Researcher: The target is a cystatin domain-containing protein from Ostariophysi.

Target sequence: MDKYFLLLLSFLSVLHLSTADQPLEETVVVARKVEMLGGWTNANPEREDIQEAAKEAVEHFNSKSRAKKYFKLIDITSARTQITNKINYKIEAIIGKTKCRKSKDANMDACLLAKKQLACKFDVTLDPVKDDHKVQQISCKKFS

Starting binder: QQNYPFKSPAAMEAQGRRNLEQLYREARRKGGNGELLLRVFPDILRETAAEVRREEERRARRQ

In silico complex, binder last:
């Protein structure tokens, strides 16, 4: 008796239909990316210009941060680039607090890492004609 | 007279190459960082071509 009742309830629960309206997720891919002559493209984080752009962003972060110690680049987790009349970068990276104090230690390569890490997003523009970087935006959060 | 009425993925890749070449030449002429561009040029072209190919595949799936 109980087995058949439980089977019947199971069938009824399967017949319960959700009326959740799922609008088409199809978004028109904006052809503008292609019209900008090189849209956003996934790029190898090891590429030299990406590494340089990330280091420039970390230098900018240190210049604006109120922390007493330098942070340094640990890893680039994602990079996208766009070629217009300049090179634009969207970089995701992990940066780590170092044991080097800003007022005393300037050699970033020799700085030992402490425990605190941040996950950051960098927007950077390289003007290769002027040979300068502009850090457009930095957004960081605690990384466990 | 050359007529170029439509941009295919291949045409977009070719334009990307031309843009990179122009950036390199201008950087070299004006004392910019043309050497960096020269070193990363092949990777940029490869990555751009891959993105264009992915766009071709997306367009084909919508047909």
């Amino acid at each position: 008796m109980d087995k058949y009742f439980l089977l019947l309830l199971s069938f009824l629960s399967v017949l319960h239909l959700s009326t959740a309206d799922q609008p088409l997720e199809e978004t028109v891919v904006v052809a503008r990316k292609v019209e900008m002559l090189g849209g956003w493209t996934n790029a190898n984080p090891e590429r030299e210009d990406i590494q340089e752009a990330a280091k420039e962003a970390v230098e900018h972060f240190n210049s604006k941060s109120r922390a007493k110690k330098y942070f340094k680049l640990i890893d680039i987790t994602s990079a996208r680039t766009q070629i217009t009349n300049k090179i634009n970068y969207k970089i995701e990276a992990i940066i780590g607090k170092t044991k080097c104090r800003k007022s005393k230690d300037a050699n970033m390569d020799a700085c030992l890492l402490a425990k605190k890490q941040l996950a950051c997003k960098f927007d950077v523009t390289l003007d290769p004609v002027k040979d300068d970087h502009k850090v457009q935006q930095i957004s960081c959060k605690k990384f466990s | 007279q050359q007529n170029y009425p439509f941009k295919s993925p291949a045409a977009m890749e070719a334009q990307g190459r031309r843009n990179l070449e122009q950036l390199y030449r201008e950087a070299r002429r004006k004392g910019g960082n043309g050497e960096l561009l020269l070193r990363v040029f092949p990777d940029i072209l490869r990555e751009t071509a891959a993105e264009v190919r992915r766009e071709e595949e997306r367009r084909a799936r919508r047909q």

Modeller: All structures and binding effects here are computed estimates, and none has been tested experimentally.

Researcher: What do the binder mutations R29E in helix 1 and R58E in helix 3 do?

Modeller: They are predicted to boost binding. Neither position holds a steady contact with the target before or after, but the binder shifts and its M12 settles against target G39. Both mutations turn a positive charge negative, which may matter, though local contacts don't explain the gain. Both are carried forward.

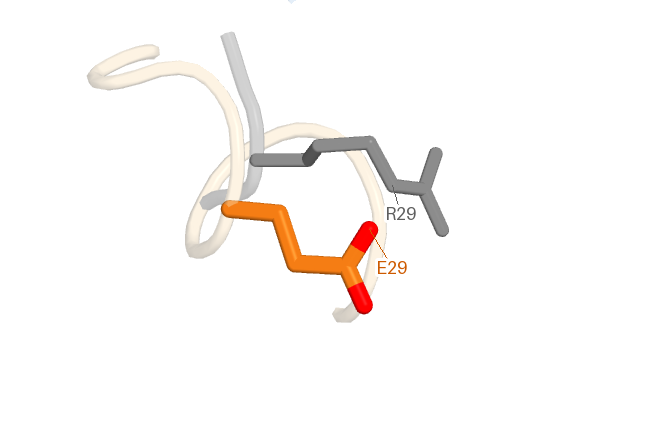
R29E, with the old side chain gray and the new one orange; target residues, blue in close-ups, are too distant to appear here. Dashes in these pictures mark polar contacts in a single prediction; only those that persist from model to model count as bonds in the text.

Researcher: And adding K7Y in a loop with A27I in helix 1?

Modeller: Predicted binding is much weaker. Y7 loses lysine's faint contact with target L37. I27 presses on target P128 and V129, which alanine only grazed. Binder N33 loses its hydrogen bond to target D131, and its backbone bond moves from target P128 to V129. The branched isoleucine may push this target loop out of register.

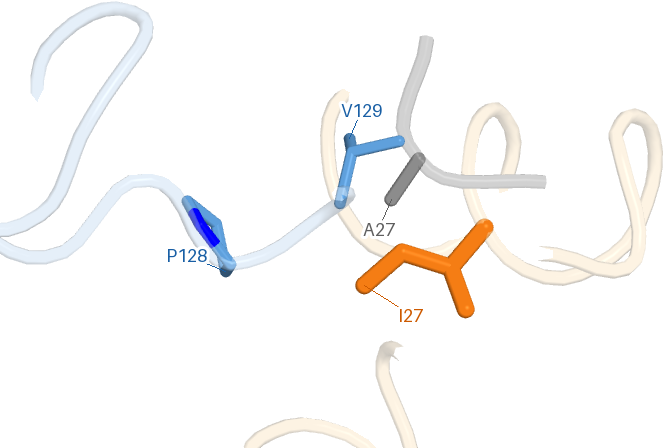
A27I beside target P128 and V129.

Researcher: What about L20Y in helix 1 with L38M in helix 2?

Modeller: That design is predicted to bind worse. L20 rests on target I83; tyrosine also reaches target I87, and the pose shifts. Position 38 stays out of contact. Leucine may suit this hydrophobic patch better than a larger ring with a polar tip, but the two mutations aren't separated.

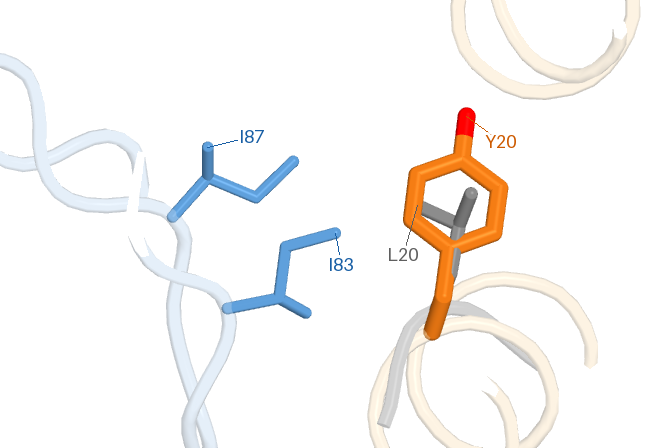
L20Y with target I83 and I87.

Researcher: How does Q1L at the N-terminus fare with A27F?

Modeller: The predicted effect is strongly negative. Beforehand, Q1 lies against target W40 and A27 skims target P128 and V129. The mutant cannot be placed reliably, so its contacts are unknown. As with isoleucine, crowding at position 27 is plausible.

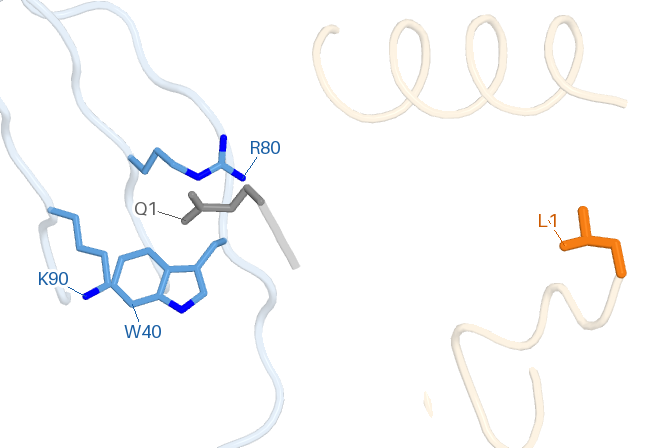
Q1L overlaid on the earlier pose, near target W40, R80 and K90.

Researcher: What happens with P9E in helix 1 and G34A in helix 2?

Modeller: Predicted binding is stronger. Neither site contacts the target steadily in either form. Glutamate and alanine generally favor helices more than proline and glycine do, so the benefit may come through the binder's fold. As the pose shifts, A27 meets target V129 and F41 meets target R47 and I83, while helix 3 gives up contacts with target R47 and A43. Both mutations join the best design so far.

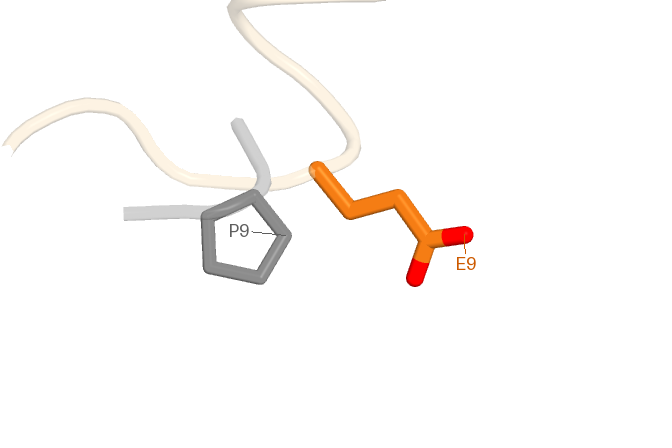
P9E, with no target residue near enough to show.

Researcher: And M12Y with G16L, both in helix 1?

Modeller: They are predicted to diminish binding. Y12 keeps methionine's contact with target G39 and adds a hydrogen bond to its backbone, while L16 leans on target I83, which glycine hardly reached. But the binder moves, parting N19, L23 and F41 from target T84, K86 and R47, respectively. Those losses may outweigh the gains, including renewed helix 3 contacts.

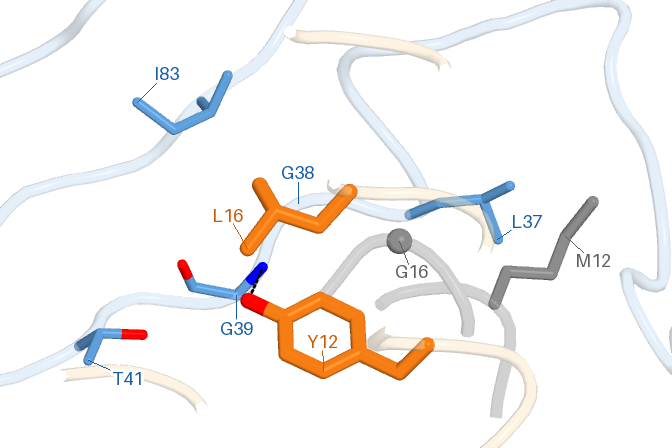
M12Y and G16L near target G38, G39 and I83.

Researcher: What if A27F is paired with G32E, in the loop after helix 1?

Modeller: This design is predicted to bind far worse. Both small residues originally sit at the edge of target P128 and V129, and no dependable pose emerges once they are enlarged. Space there may be tight, and the binder's turn may also need glycine's flexibility.

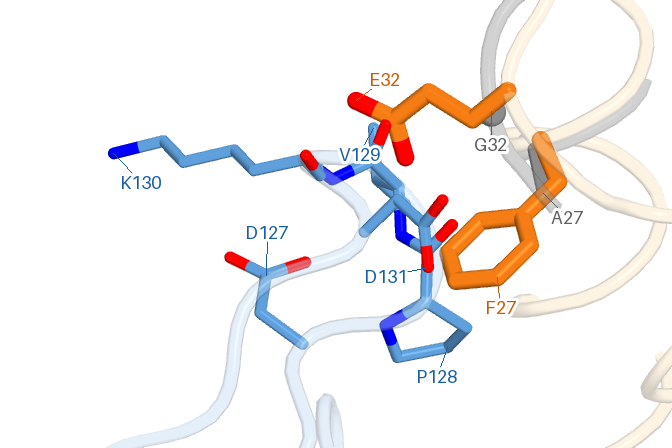
A27F and G32E overlaid on the earlier pose, beside target D127 through D131.

Researcher: How about F6Y in the N-terminal loop and R18A in helix 1?

Modeller: Predicted binding is essentially unchanged. Neither position engages the target before or after, which probably explains the tolerance. Binder M12 picks up a contact with target G38, but the mutations are not kept.

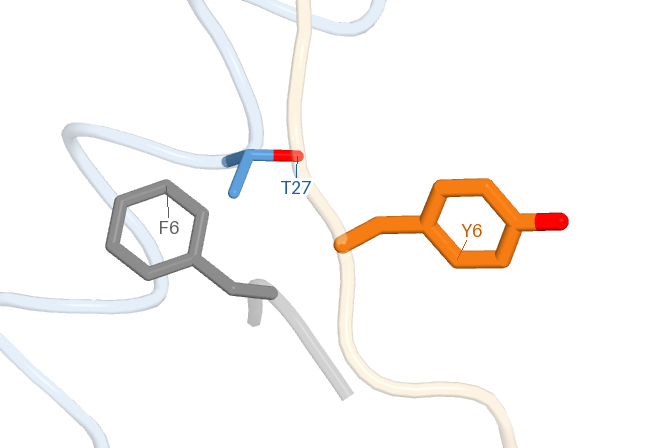
F6Y near target T27.

Researcher: What comes of the loop mutations Q2Y and N33V?

Modeller: They are predicted to diminish binding sharply. Q2 has no lasting target contact, whereas N33 hydrogen-bonds to target D131 and, backbone to backbone, to target P128. The mutant has no trustworthy pose. Valine's side chain cannot hydrogen-bond and its branching restricts the backbone, making N33V the likelier cause, though it isn't isolated.

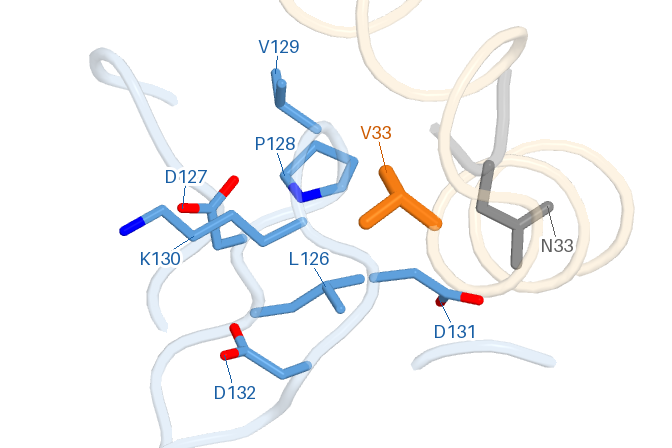
N33V overlaid on the earlier pose, near target P128, V129 and D131.

Researcher: And N3L near the N-terminus with F41L, in the loop after helix 2?

Modeller: The predicted effect is negative. Position 3 remains off the target. F41 lies against target R47 and I83, and leucine holds neither; the binder shifts and its I44 contacts both instead. The aromatic ring may span those side chains better than leucine can.

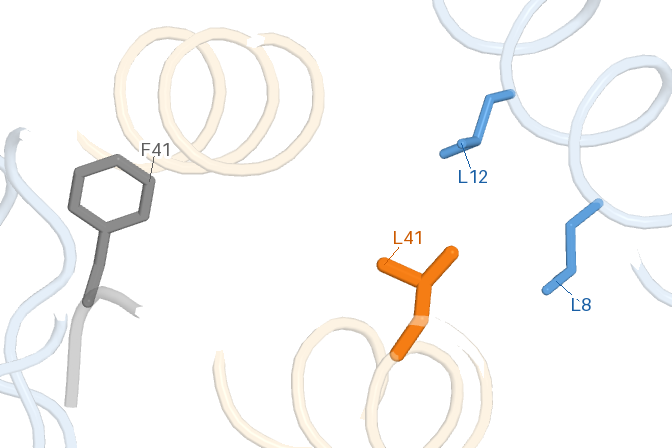
F41L with target L8 and L12.

Researcher: What does Q2F do alongside L23F in helix 1?

Modeller: Predicted binding is far weaker. Position 2 still makes no steady contact. L23 nestles among target N85, K86 and P128; phenylalanine touches these and target I87, but the binder adopts a different pose. That suggests the ring doesn't fit the original arrangement.

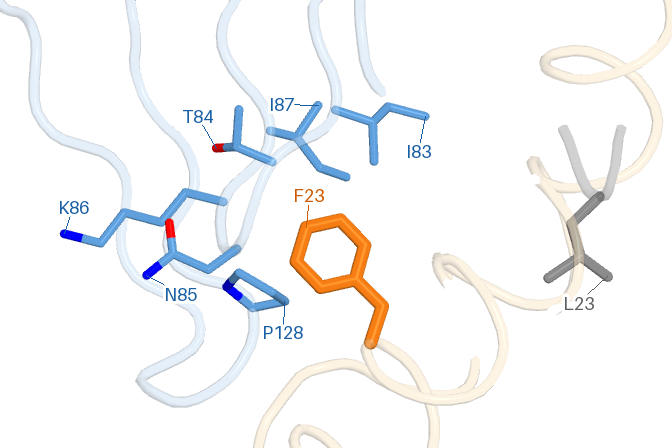
L23F among target N85, K86, I87 and P128.

Researcher: What about E26L in helix 1 with F41Q?

Modeller: The pair has a large negative predicted effect. L26 touches target V129, as glutamate did. Q41 keeps target I83 but loses target R47, and in the shifted pose N19, L23 and L36 let go of target T84, K86 and E48, despite new helix 2 contacts. Losing the ring at 41 may again be costly, though E26L could contribute.

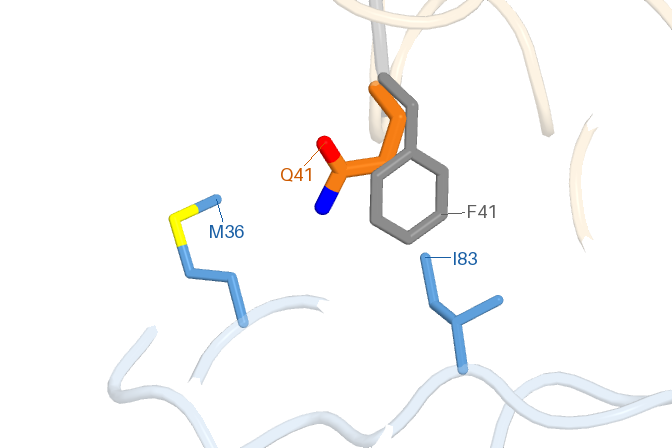
F41Q with target M36 and I83.

Researcher: And M12H together with L37F in the binder's helix 2?

Modeller: The design is predicted to bind much worse. H12 stays against target G39. Binder L37 contacts target P128, and phenylalanine extends to target I87 and L126 as well, while A27 loses target V129. The ring may act as a wedge, but the contacts don't readily explain so large a drop.

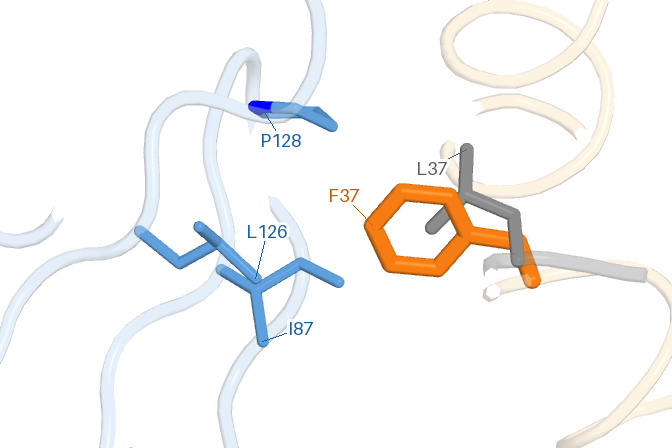
Binder L37F with target I87, L126 and P128.

Researcher: How do N19T in helix 1 and L36A in helix 2 fare?

Modeller: They are predicted to diminish binding greatly. N19 hydrogen-bonds to the backbone of target I83 and sits against I83 and T84; threonine contacts target L37 instead. Trimming L36 removes its contact with target E48, and L23 slips off target K86. Both shorter side chains give up their partners, so either could be responsible.

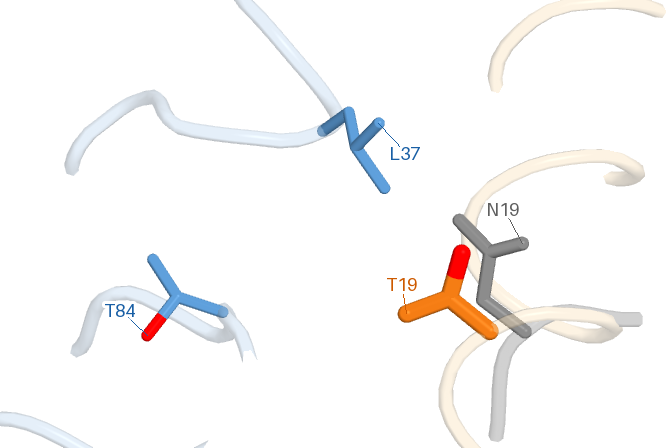
N19T near target L37 and T84.

Researcher: What about N19E with V40P in helix 2?

Modeller: Predicted binding is much weaker, and the binder's placement becomes uncertain. Glutamate cannot donate a hydrogen bond to the backbone of target I83 as asparagine can. V40 normally rests on target R47 and D49, and proline could distort its helix. Either might account for the loss.

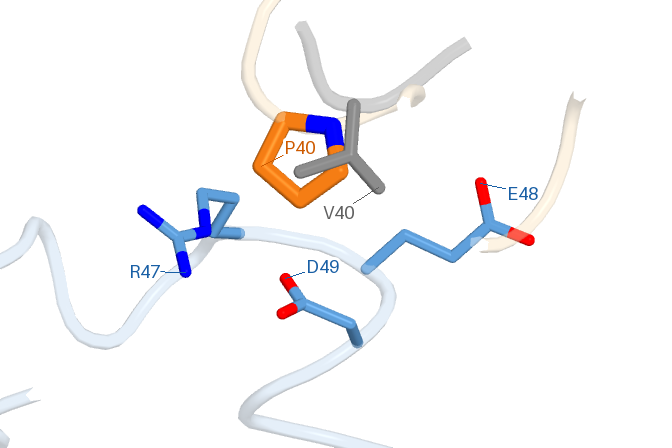
V40P overlaid on the earlier pose, beside target R47, E48 and D49.

Researcher: And E13D with L23Y, both in helix 1?

Modeller: This design is predicted to bind far worse. Position 13 stays clear of the target. Y23 retains leucine's partners and adds hydrogen bonds to the backbone of target T84, N85 and K86. However, A27 leaves target V129 and N33 loses its hydrogen bond to target D131. As with phenylalanine, a ring here seems to disturb the wider fit.

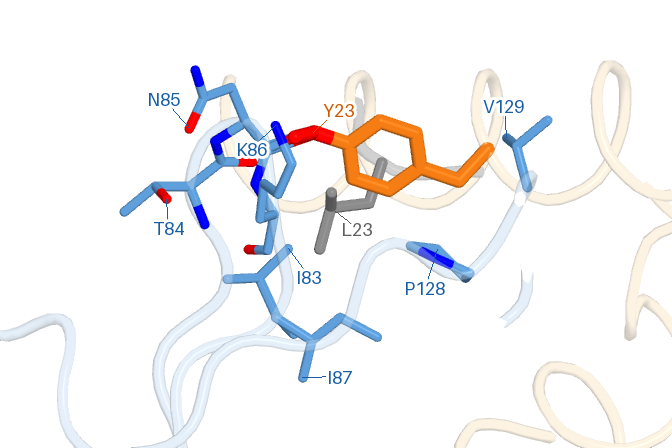
L23Y among target T84, N85, K86 and P128.

Researcher: Which design is best overall?

Modeller: The one carrying P9E, R29E, G34A and R58E, which is predicted to bind far better than the start and has a confidently modelled interface. None of these residues contacts the target steadily, so their benefit is presumably indirect.

Its sequence: QQNYPFKSEAAMEAQGRRNLEQLYREAREKGGNAELLLRVFPDILRETAAEVRREEEERARRQ

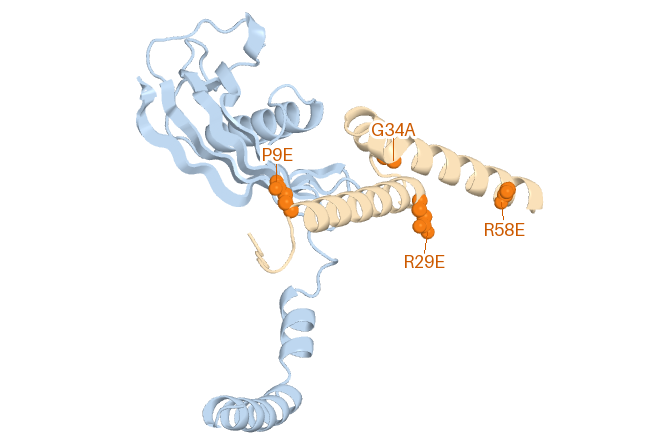
The final complex, with the target pale blue, the binder pale orange and the mutated side chains as orange spheres.

Researcher: So what does this target want from a binder?

Modeller: Since mutations come in pairs, individual preferences are inferences. Along target I83 to K86, the predictions favor a hydrogen-bonding asparagine at binder position 19 and leucines at 20 and 23. Around target P128 to D131, they favor small residues at 27 and 32, asparagine at 33 and leucine at 37, with E26 and K30 resting on target V129. At target R47 to D49, they favor hydrophobic L36 and V40 and an aromatic F41 that also reaches target I83, while R39 forms a salt bridge with target E48.

Outside the interface, the predictions favor helix-friendly residues and added negative charge. They disfavor rings at 20, 23 and 37, bulk at 27, proline at 40 and replacing either interface asparagine. Extra contacts from a larger side chain often come at the expense of existing ones.